Q: The target is a putative pre-16S rRNA nuclease from Alphaproteobacteria.

Target sequence: MLFLDPSHLPKGPLMGVDPGSKTLGIAVCNTDRTVITPLTTIARTKFTEDARELLRLYDERKCRGLVVGLPLHMDGGDGRRAQSARSFVTNLLRIRDLPVAYEDERLSTFAAAERLIEAGVKPAGHKAMIDAEAAAVILASAIERIEQQAGGGQS

Starting binder sequence: GLSEEDRRRIRREYERERSIFRRIVAILVPLVGEDLKDYSRFFEVANEILEEIRERYLRALAQ

This is the structural model for those sequences.
């Protein structure tokens, strides 16, 4: 089920996804959402194989929801990357109906993360590690939004 | 002039953006190259971004 934003996702562990053209960056968080871990990068081949691996990790980590980065243009319009992300989610939900929400990547924090990566992150690990770390940034932003909606309270 | 509600909103947005950015830095630090130039450049850019966030906040309060 696609939700309006991450604040509507069920309680428990979440998975974050950075859906690239050649890779899927994967991050997860713990039950309390206090620890975010860049988990791995899936090398894309066929959609069905990509989805199977993502869902395997999702089940292994007992995730209760999926956060997918949505790389909109700064004016709010969809580019090719945003359309690809939406298609990925649409196709995934045909395979399994799980709680999904987009995290809007237009915030200055995503542009800032890219600037930091270019400034000092090791070139050799750049592609593989960036995708998982980008997923962790996506997940961090979503968790901050969720905590703001909930007033930061414990339930 | 700005209302008290506007000032609180602007402060909350600043604190949120700063908090998210600091979390991003923490995630990325382990991936910084071992060269001192890489560390220096990384933190130089991080400080520039923090200053940009602070300047936007101060500008919003000056309205």
């Amino acid at each position: 089920m696609l939700f309006l934003d991450p604040s509507h996702l069920p309680k428990g562990p979440l998975m974050g996804v950075d859906p690239g053209s050649k890779t899927l960056g994967i991050a997860v968080c713990n039950t309390d959402r206090t620890v975010i871990t860049p988990l791995t990068t899936i090398a894309r081949t066929k959609f069905t194989e990509d989805a199977r691996e993502l869902l395997r990790l999702y089940d292994e980590r007992k995730c209760r929801g999926l956060v997918v980065g949505l790389p909109l243009h700064m004016d709010g319009g969809d580019g090719r990357r945003a359309q690809s992300a939406r298609s990925f989610v649409t196709n995934l939900l045909r395979i399994r109906d799980l709680p999904v929400a987009y995290e809007d990547e237009r915030l200055s924090t995503f542009a800032a993360a890219e600037r930091l990566i270019e400034a000092g992150v090791k070139p050799a690990g750049h592609k593989a590690m960036i995708d998982a770390e980008a997923a962790a940034v996506i997940l961090a932003s979503a968790i901050e939004r969720i905590e703001q909606q909930a007033g930061g309270g414990q339930s | 002039g700005l209302s008290e509600e506007d000032r609180r909103r602007i402060r909350r947005e600043y604190e949120r953006e700063r908090s998210i950015f600091r979390r991003i830095v923490a995630i990325l630090v382990p991936l910084v190259g071992e060269d001192l130039k890489d560390y220096s450049r990384f933190f130089e850019v991080a400080n520039e971004i923090l200053e940009e966030i602070r300047e936007r906040y101060l500008r919003a309060l000056a309205q």

A: All structures and binding outcomes here are computed, and none has experimental support.

Q: Is I24V predicted to make the binder stickier to the target?

A: Yes, stickier. Binder Ile24, in the first helix, rests against target Ala113 and Val137, and valine keeps both contacts. The smaller side chain may fit more comfortably, though the contacts do not explain the gain. This variant becomes the parent, the design on which further replacements are made.

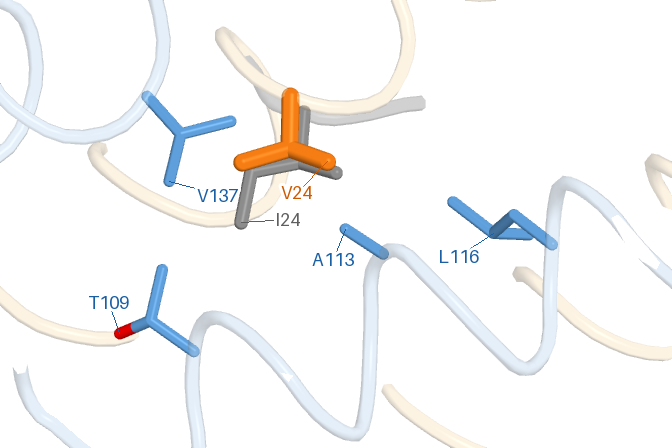
I24V, with the old side chain in gray, the new one in orange, and target Thr109, Ala113, Leu116 and Val137 in blue. These views use one predicted model apiece and draw its polar contacts as dashes; the text goes by what most predictions agree on, which may be fewer bonds.

Q: Tell me whether R12K leaves predicted binding better or worse than the parent's.

A: Neither; it looks about equal. Binder Arg12, early in the first helix, touches target Gln148 and makes a hydrogen bond to it involving the backbone. Lysine only grazes Gln148, suggesting that this contact matters little. The parent keeps arginine.

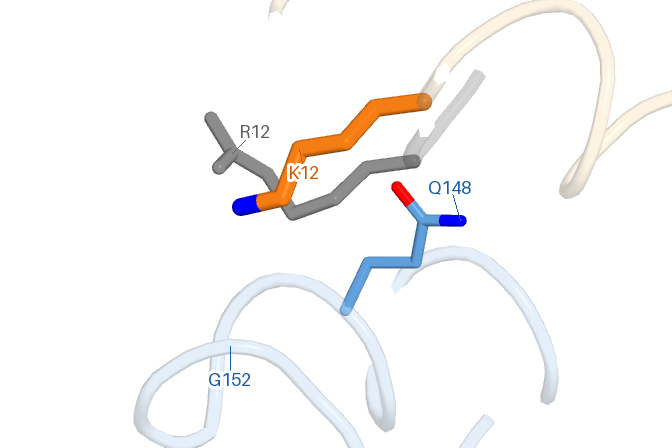
R12K beside target Gln148 and Gly152.

Q: Estimate whether V24P improves, impairs or maintains binding.

A: It likely impairs binding severely, and no reliable complex is predicted. Proline lacks the backbone hydrogen that a helix needs, so it probably distorts the stretch holding binder Val24 against target Ala113 and Val137. Valine stays.

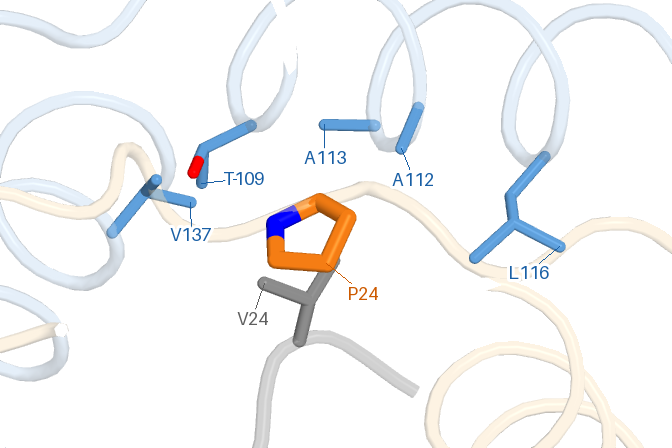
V24P laid onto the parent's pose, near target Ala113, Leu116 and Val137.

Q: Does G33W make the modelled binder stickier?

A: No, far less sticky. Binder Gly33, in the loop between the helices, forms a backbone-to-backbone hydrogen bond with target Gly120. Tryptophan loses that bond and finds no lasting partner. The loop may need a shape that only glycine adopts easily, and the replacement is dropped.

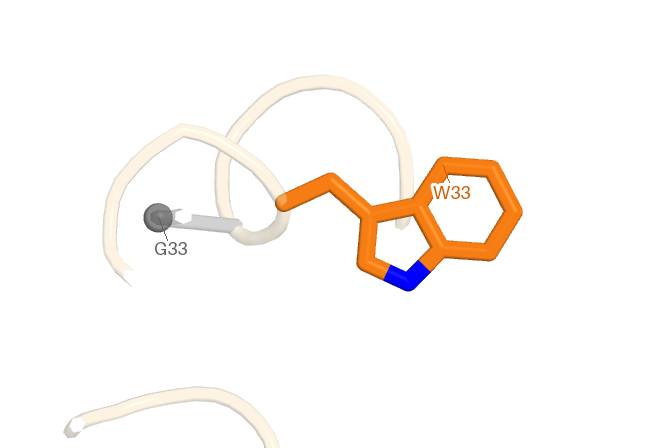
G33W, with the old binder laid onto the new pose and no target residue near enough to draw.

Q: Do R12V and V45L together leave predicted binding better or worse?

A: Much worse, with no trustworthy placement of the binder. In the parent, Arg12 meets target Gln148, while Val45 in the second helix nestles against target Arg115, Leu116 and Ala119. Leucine may crowd that patch, or valine may weaken the first helix, but the effects cannot be separated. Neither is kept.

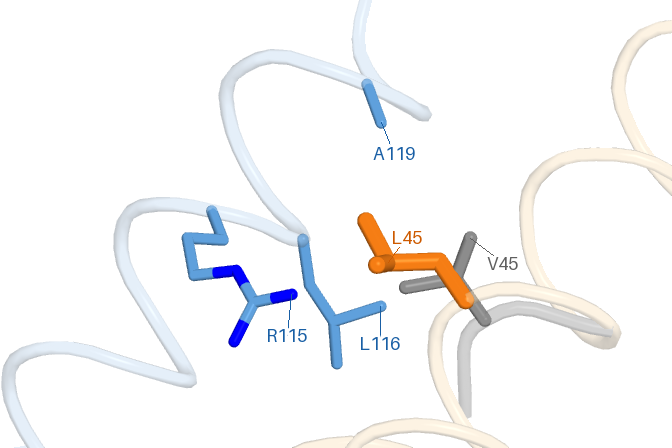
V45L beside target Arg115, Leu116 and Ala119.

Q: What is your estimate for G33L?

A: It likely impairs binding greatly. Like tryptophan, leucine gives up the backbone bond to target Gly120 and makes no stable contact. Nearby, binder Leu31 shifts from target Val121 and Met129 to Pro38, suggesting that this end of the binder has moved. Glycine stays.

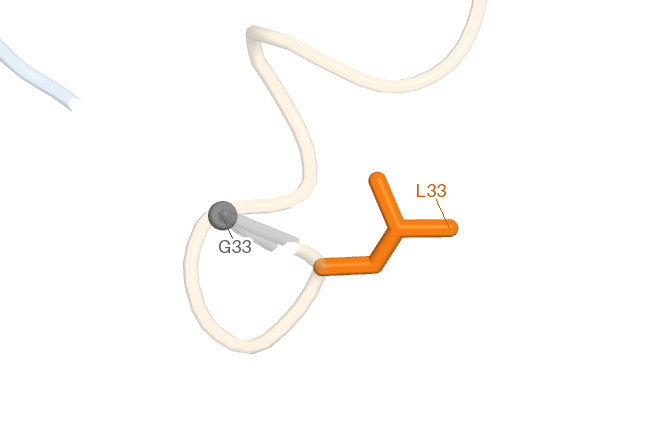
G33L, with the old binder laid onto the new pose and no target residue within drawing range.

Q: Is the binder expected to be stickier with L28Y?

A: Yes, stickier. Binder Leu28, late in the first helix, touches target Leu116, Ile117 and Glu133. Tyrosine trades Leu116 for Ala113 and Val121, keeps the others, and hydrogen-bonds to Glu133. A ring tipped with a hydroxyl plausibly suits this hydrophobic patch with an acidic edge. This variant is the new parent.

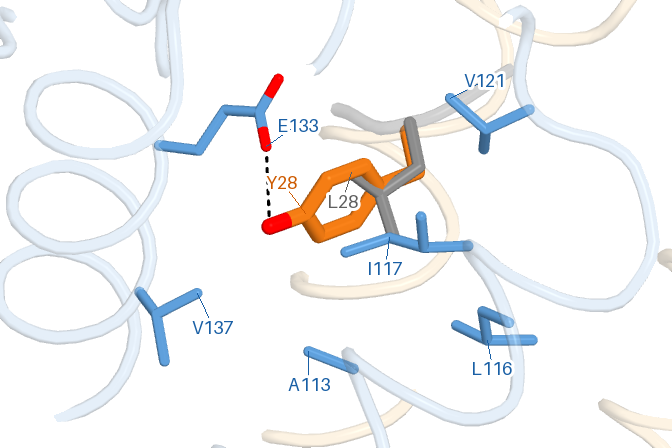
L28Y among target Ala113, Leu116, Ile117, Val121 and Glu133.

Q: Tell me how R16F with R23K compares with the parent in predicted binding.

A: About equal. Binder Arg16 forms a salt bridge with target Glu103 and hydrogen bonds with Ser141, but sits near the like charges of Arg106 and Arg145. Phenylalanine exchanges all this for packing against target Arg106, Glu144 and Arg145, and still touches Gln148. Further along the helix, Lys23 keeps arginine's salt bridges to target Glu144 and Glu147 but loses a hydrogen bond to the backbone of target Arg33. Gains and losses may cancel, and the parent stands.

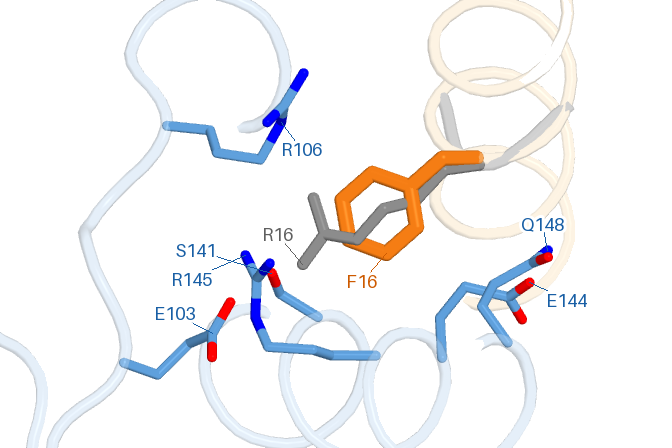
R16F near target Glu103, Arg106, Ser141, Glu144, Arg145 and Gln148.

Q: Estimate the effect of E13A with F42Y on binding.

A: They likely impair it. Binder position 13 has no regular target partner as either residue. Phe42, in the second helix, lies against target Leu116 and Val121, whereas tyrosine retains only Leu116. Binder Tyr28 also loses its bond to target Glu133. The added hydroxyl may suit this hydrophobic spot poorly, though E13A could contribute. Both are dropped.

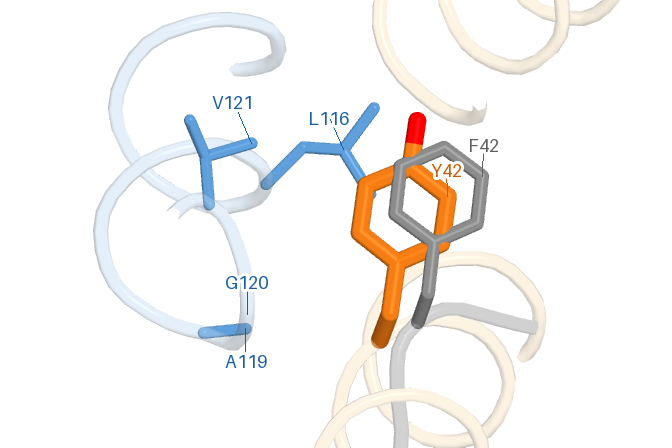
F42Y beside target Leu116, Ala119, Gly120 and Val121.

Q: Does F42S make the binder stickier in the prediction?

A: No, much less sticky, and the binder finds no convincing position. Serine is small and polar, so it presumably cannot cover target Leu116 and Val121 as the phenyl ring does. Phenylalanine stays.

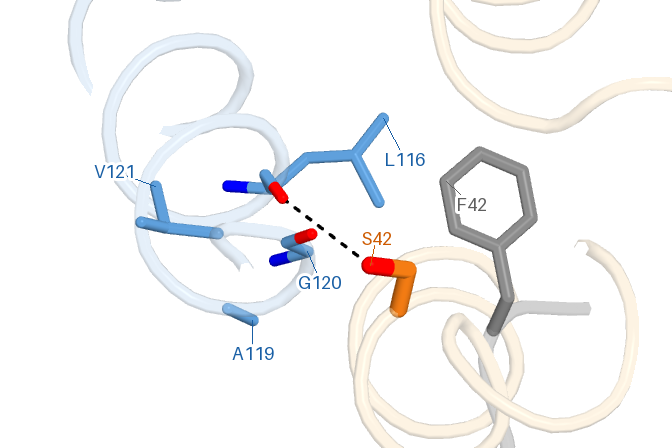
F42S with target Leu116, Ala119, Gly120 and Val121.

Q: Is computed binding better or worse with G33P?

A: Far worse. Proline touches target Met129, but the loop's backbone bond to Gly120 disappears, as it does with tryptophan and leucine. Such different side chains sharing this loss suggests that glycine's backbone freedom is what counts. The parent is unchanged.

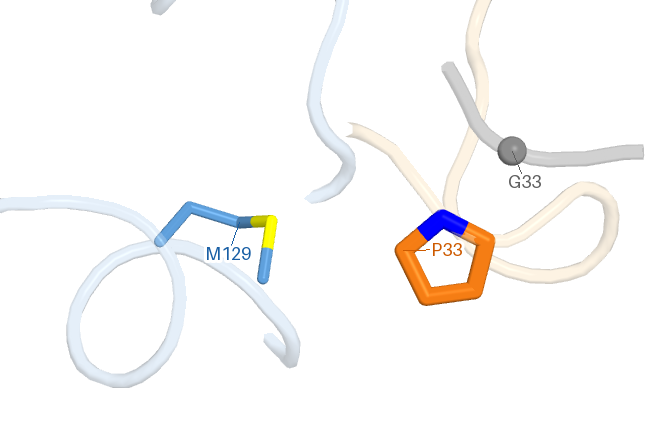
G33P near target Met129, with the old binder laid onto the new pose.

Q: Would you expect Y28F with A46V to improve, impair or maintain binding?

A: They likely impair it. Phenylalanine at binder position 28 touches the same target residues as tyrosine but cannot hydrogen-bond to Glu133. Position 46, in the second helix, only skims target Leu116 before and after. The missing hydroxyl is a plausible cause, although A46V is not ruled out. Neither is retained.

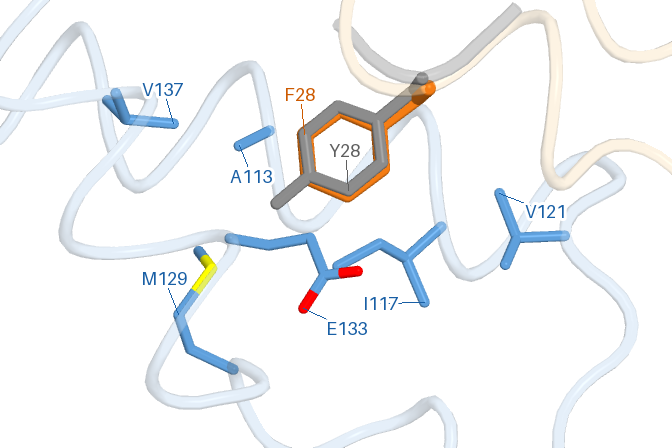
Y28F among target Ala113, Ile117, Val121 and Glu133.

Q: Are S19K and D38S together predicted to make the binder stickier?

A: No, less sticky. Binder Ser19, in the first helix, touches target Glu144, and lysine does so too without forming a salt bridge. In the second helix, Asp38 brushes target Ala119 and Gly120, and serine brushes only Gly120. Elsewhere, binder Tyr28 and Arg23 lose their hydrogen bonds to target Glu133 and Arg33. That may explain the decline, but which replacement causes it is unclear. Both are dropped.

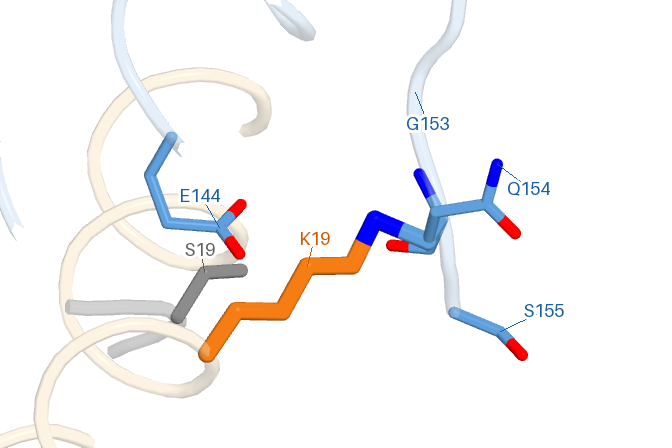
S19K near target Glu144, Gly153, Gln154 and Ser155.

Q: Tell me whether R23P with L31I leaves modelled binding better or worse.

A: Much worse; no dependable arrangement emerges. Binder Arg23 supplies salt bridges to target Glu144 and Glu147. Leu31, at the end of the same helix, touches target Glu133 and bonds backbone to backbone with Lys122. Proline removes the charge and probably bends the helix, though isoleucine's share is unknown. The parent stays as it is.

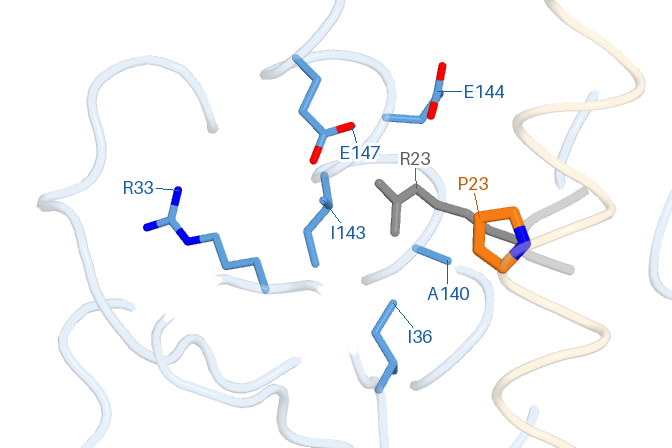
R23P near target Arg33, Ala140, Ile143, Glu144 and Glu147.

Q: Estimate what F42R does to binding.

A: It likely impairs it severely, leaving no credible docked structure. Arginine has bulk, but would bring a charge to target Leu116 and Val121. Together with the serine and tyrosine variants, this suggests that the site prefers a large, wholly nonpolar side chain. Phe42 remains.

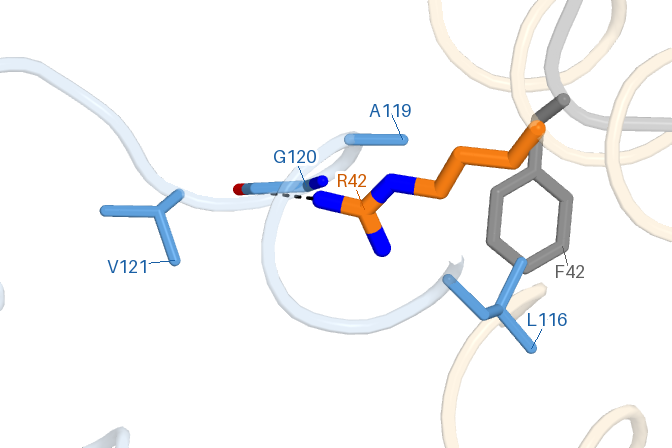
F42R facing target Leu116, Ala119, Gly120 and Val121.

Q: Should I27W be expected to make the binder stickier?

A: No, far less sticky, with the binder's placement left uncertain. Binder Ile27, in the first helix, fits against target Ile36, Pro38 and Ala136. Tryptophan is also hydrophobic, but its broad ring is probably too large for that space. Isoleucine is kept.

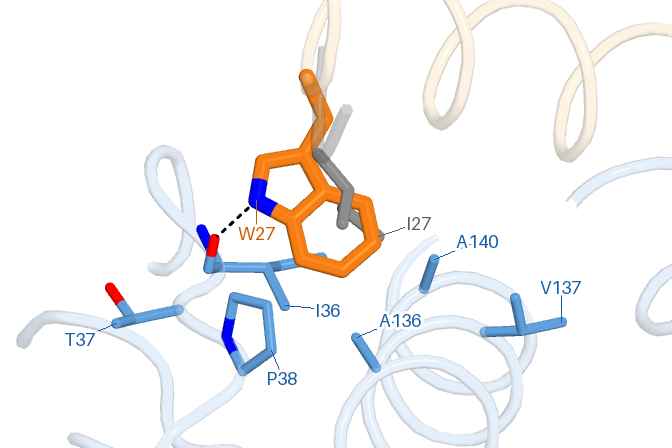
I27W among target Ile36, Pro38, Ala136 and Val137.

Q: Does R16F with S19G leave predicted binding better or worse than the parent's?

A: Better. Binder Phe16 again lies against target Arg106, Glu144, Arg145 and Gln148, giving up the Glu103 salt bridge but removing a positive charge near the target's arginines. Gly19 hardly reaches target Glu144, which serine touches. Relief of repulsion may help, but R16F brings no gain when paired with R23K, so the credit belongs to this combination. It becomes the parent.

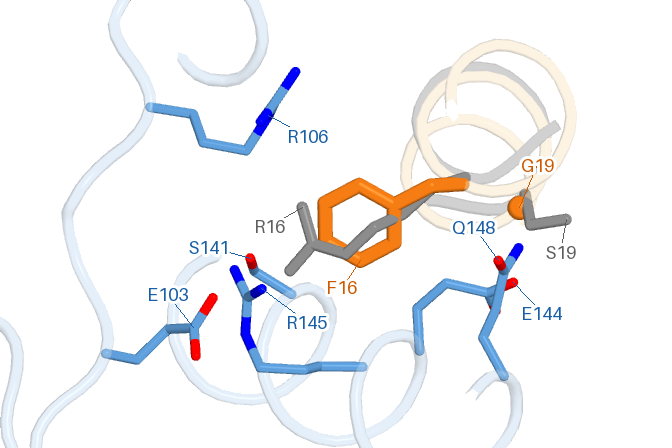
R16F and S19G near target Glu103, Arg106, Glu144, Arg145 and Gln148.

Q: Estimate whether I20V with R23K improves, impairs or maintains binding.

A: They likely improve it. In the first helix, Val20 keeps isoleucine's contacts with target Ser141 and Glu144 but loses Thr109. Lys23 loses the bond to the backbone of target Arg33, yet forms salt bridges with both Glu144 and Glu147, where this parent's arginine pairs only with Glu144. Better charge pairing or an easier fit could be responsible, and neither replacement appears alone. Both are carried forward.

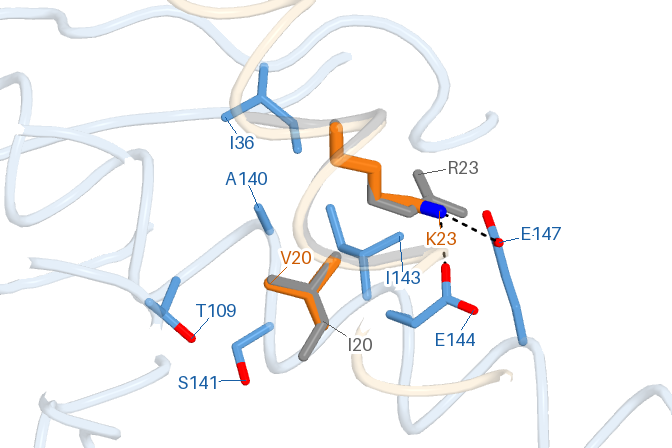
I20V and R23K near target Thr109, Ala140, Ser141, Ile143, Glu144 and Glu147.

Q: Do E17L and V32L together make the modelled binder stickier?

A: No, much less sticky, and no bound structure can be trusted. Binder Glu17, in the first helix, only grazes target Ser108, while Val32 in the loop lightly meets target Gly120, Val121 and Lys122. Such slight contacts do not explain so large a loss. Neither replacement is kept.

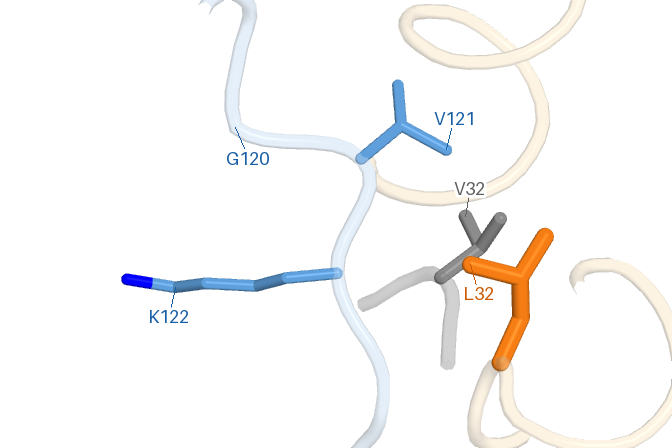
V32L beside target Gly120, Val121 and Lys122.

Q: Which design comes out best overall?

A: The variant carrying R16F, S19G, I20V, R23K, I24V and L28Y. It is predicted to bind far better than the starting design, and its interface is modelled with confidence.

Final binder sequence: GLSEEDRRRIRREYEFERGVFRKVVAIYVPLVGEDLKDYSRFFEVANEILEEIRERYLRALAQ

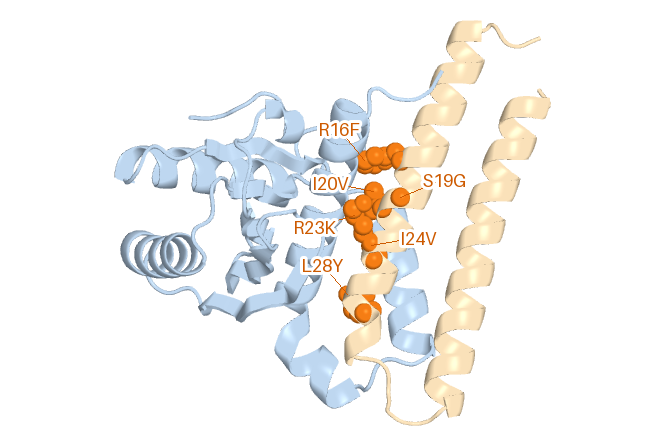
The whole final complex, with the target in pale blue, the binder in pale orange, and side chains that differ from the start as orange spheres.

Q: What does this target want from a binder?

A: The predictions favor a hydrophobic face with carefully sized side chains. On the binder's first helix, that means a compact Val24 against target Ala113 and Val137, Ile27 against Ile36, Pro38 and Ala136, and Phe21 against Ala112 and Leu116. Position 28 favors tyrosine, which covers target Ile117 and Val121 while hydrogen-bonding to Glu133. On the second helix, Phe42 supplies a nonpolar ring for target Leu116 and Val121, while Val45 and Ile49 lie along target Arg115.

Around that face, the favored design pairs binder Lys23 with target Glu144 and Glu147, and binder Glu52 with target Arg115. It also sets Phe16 against the target's Arg106 and Arg145, with small residues at binder positions 19 and 20, although these and Lys23 are supported only in combinations. Binder Leu31 and Gly33 make backbone bonds to target Lys122 and Gly120, and position 33 favors glycine over every alternative tried.

The predictions argue against proline within the first helix, a bulky ring at position 27, polar or charged side chains at position 42, and changes that cost the loop its bond to target Gly120.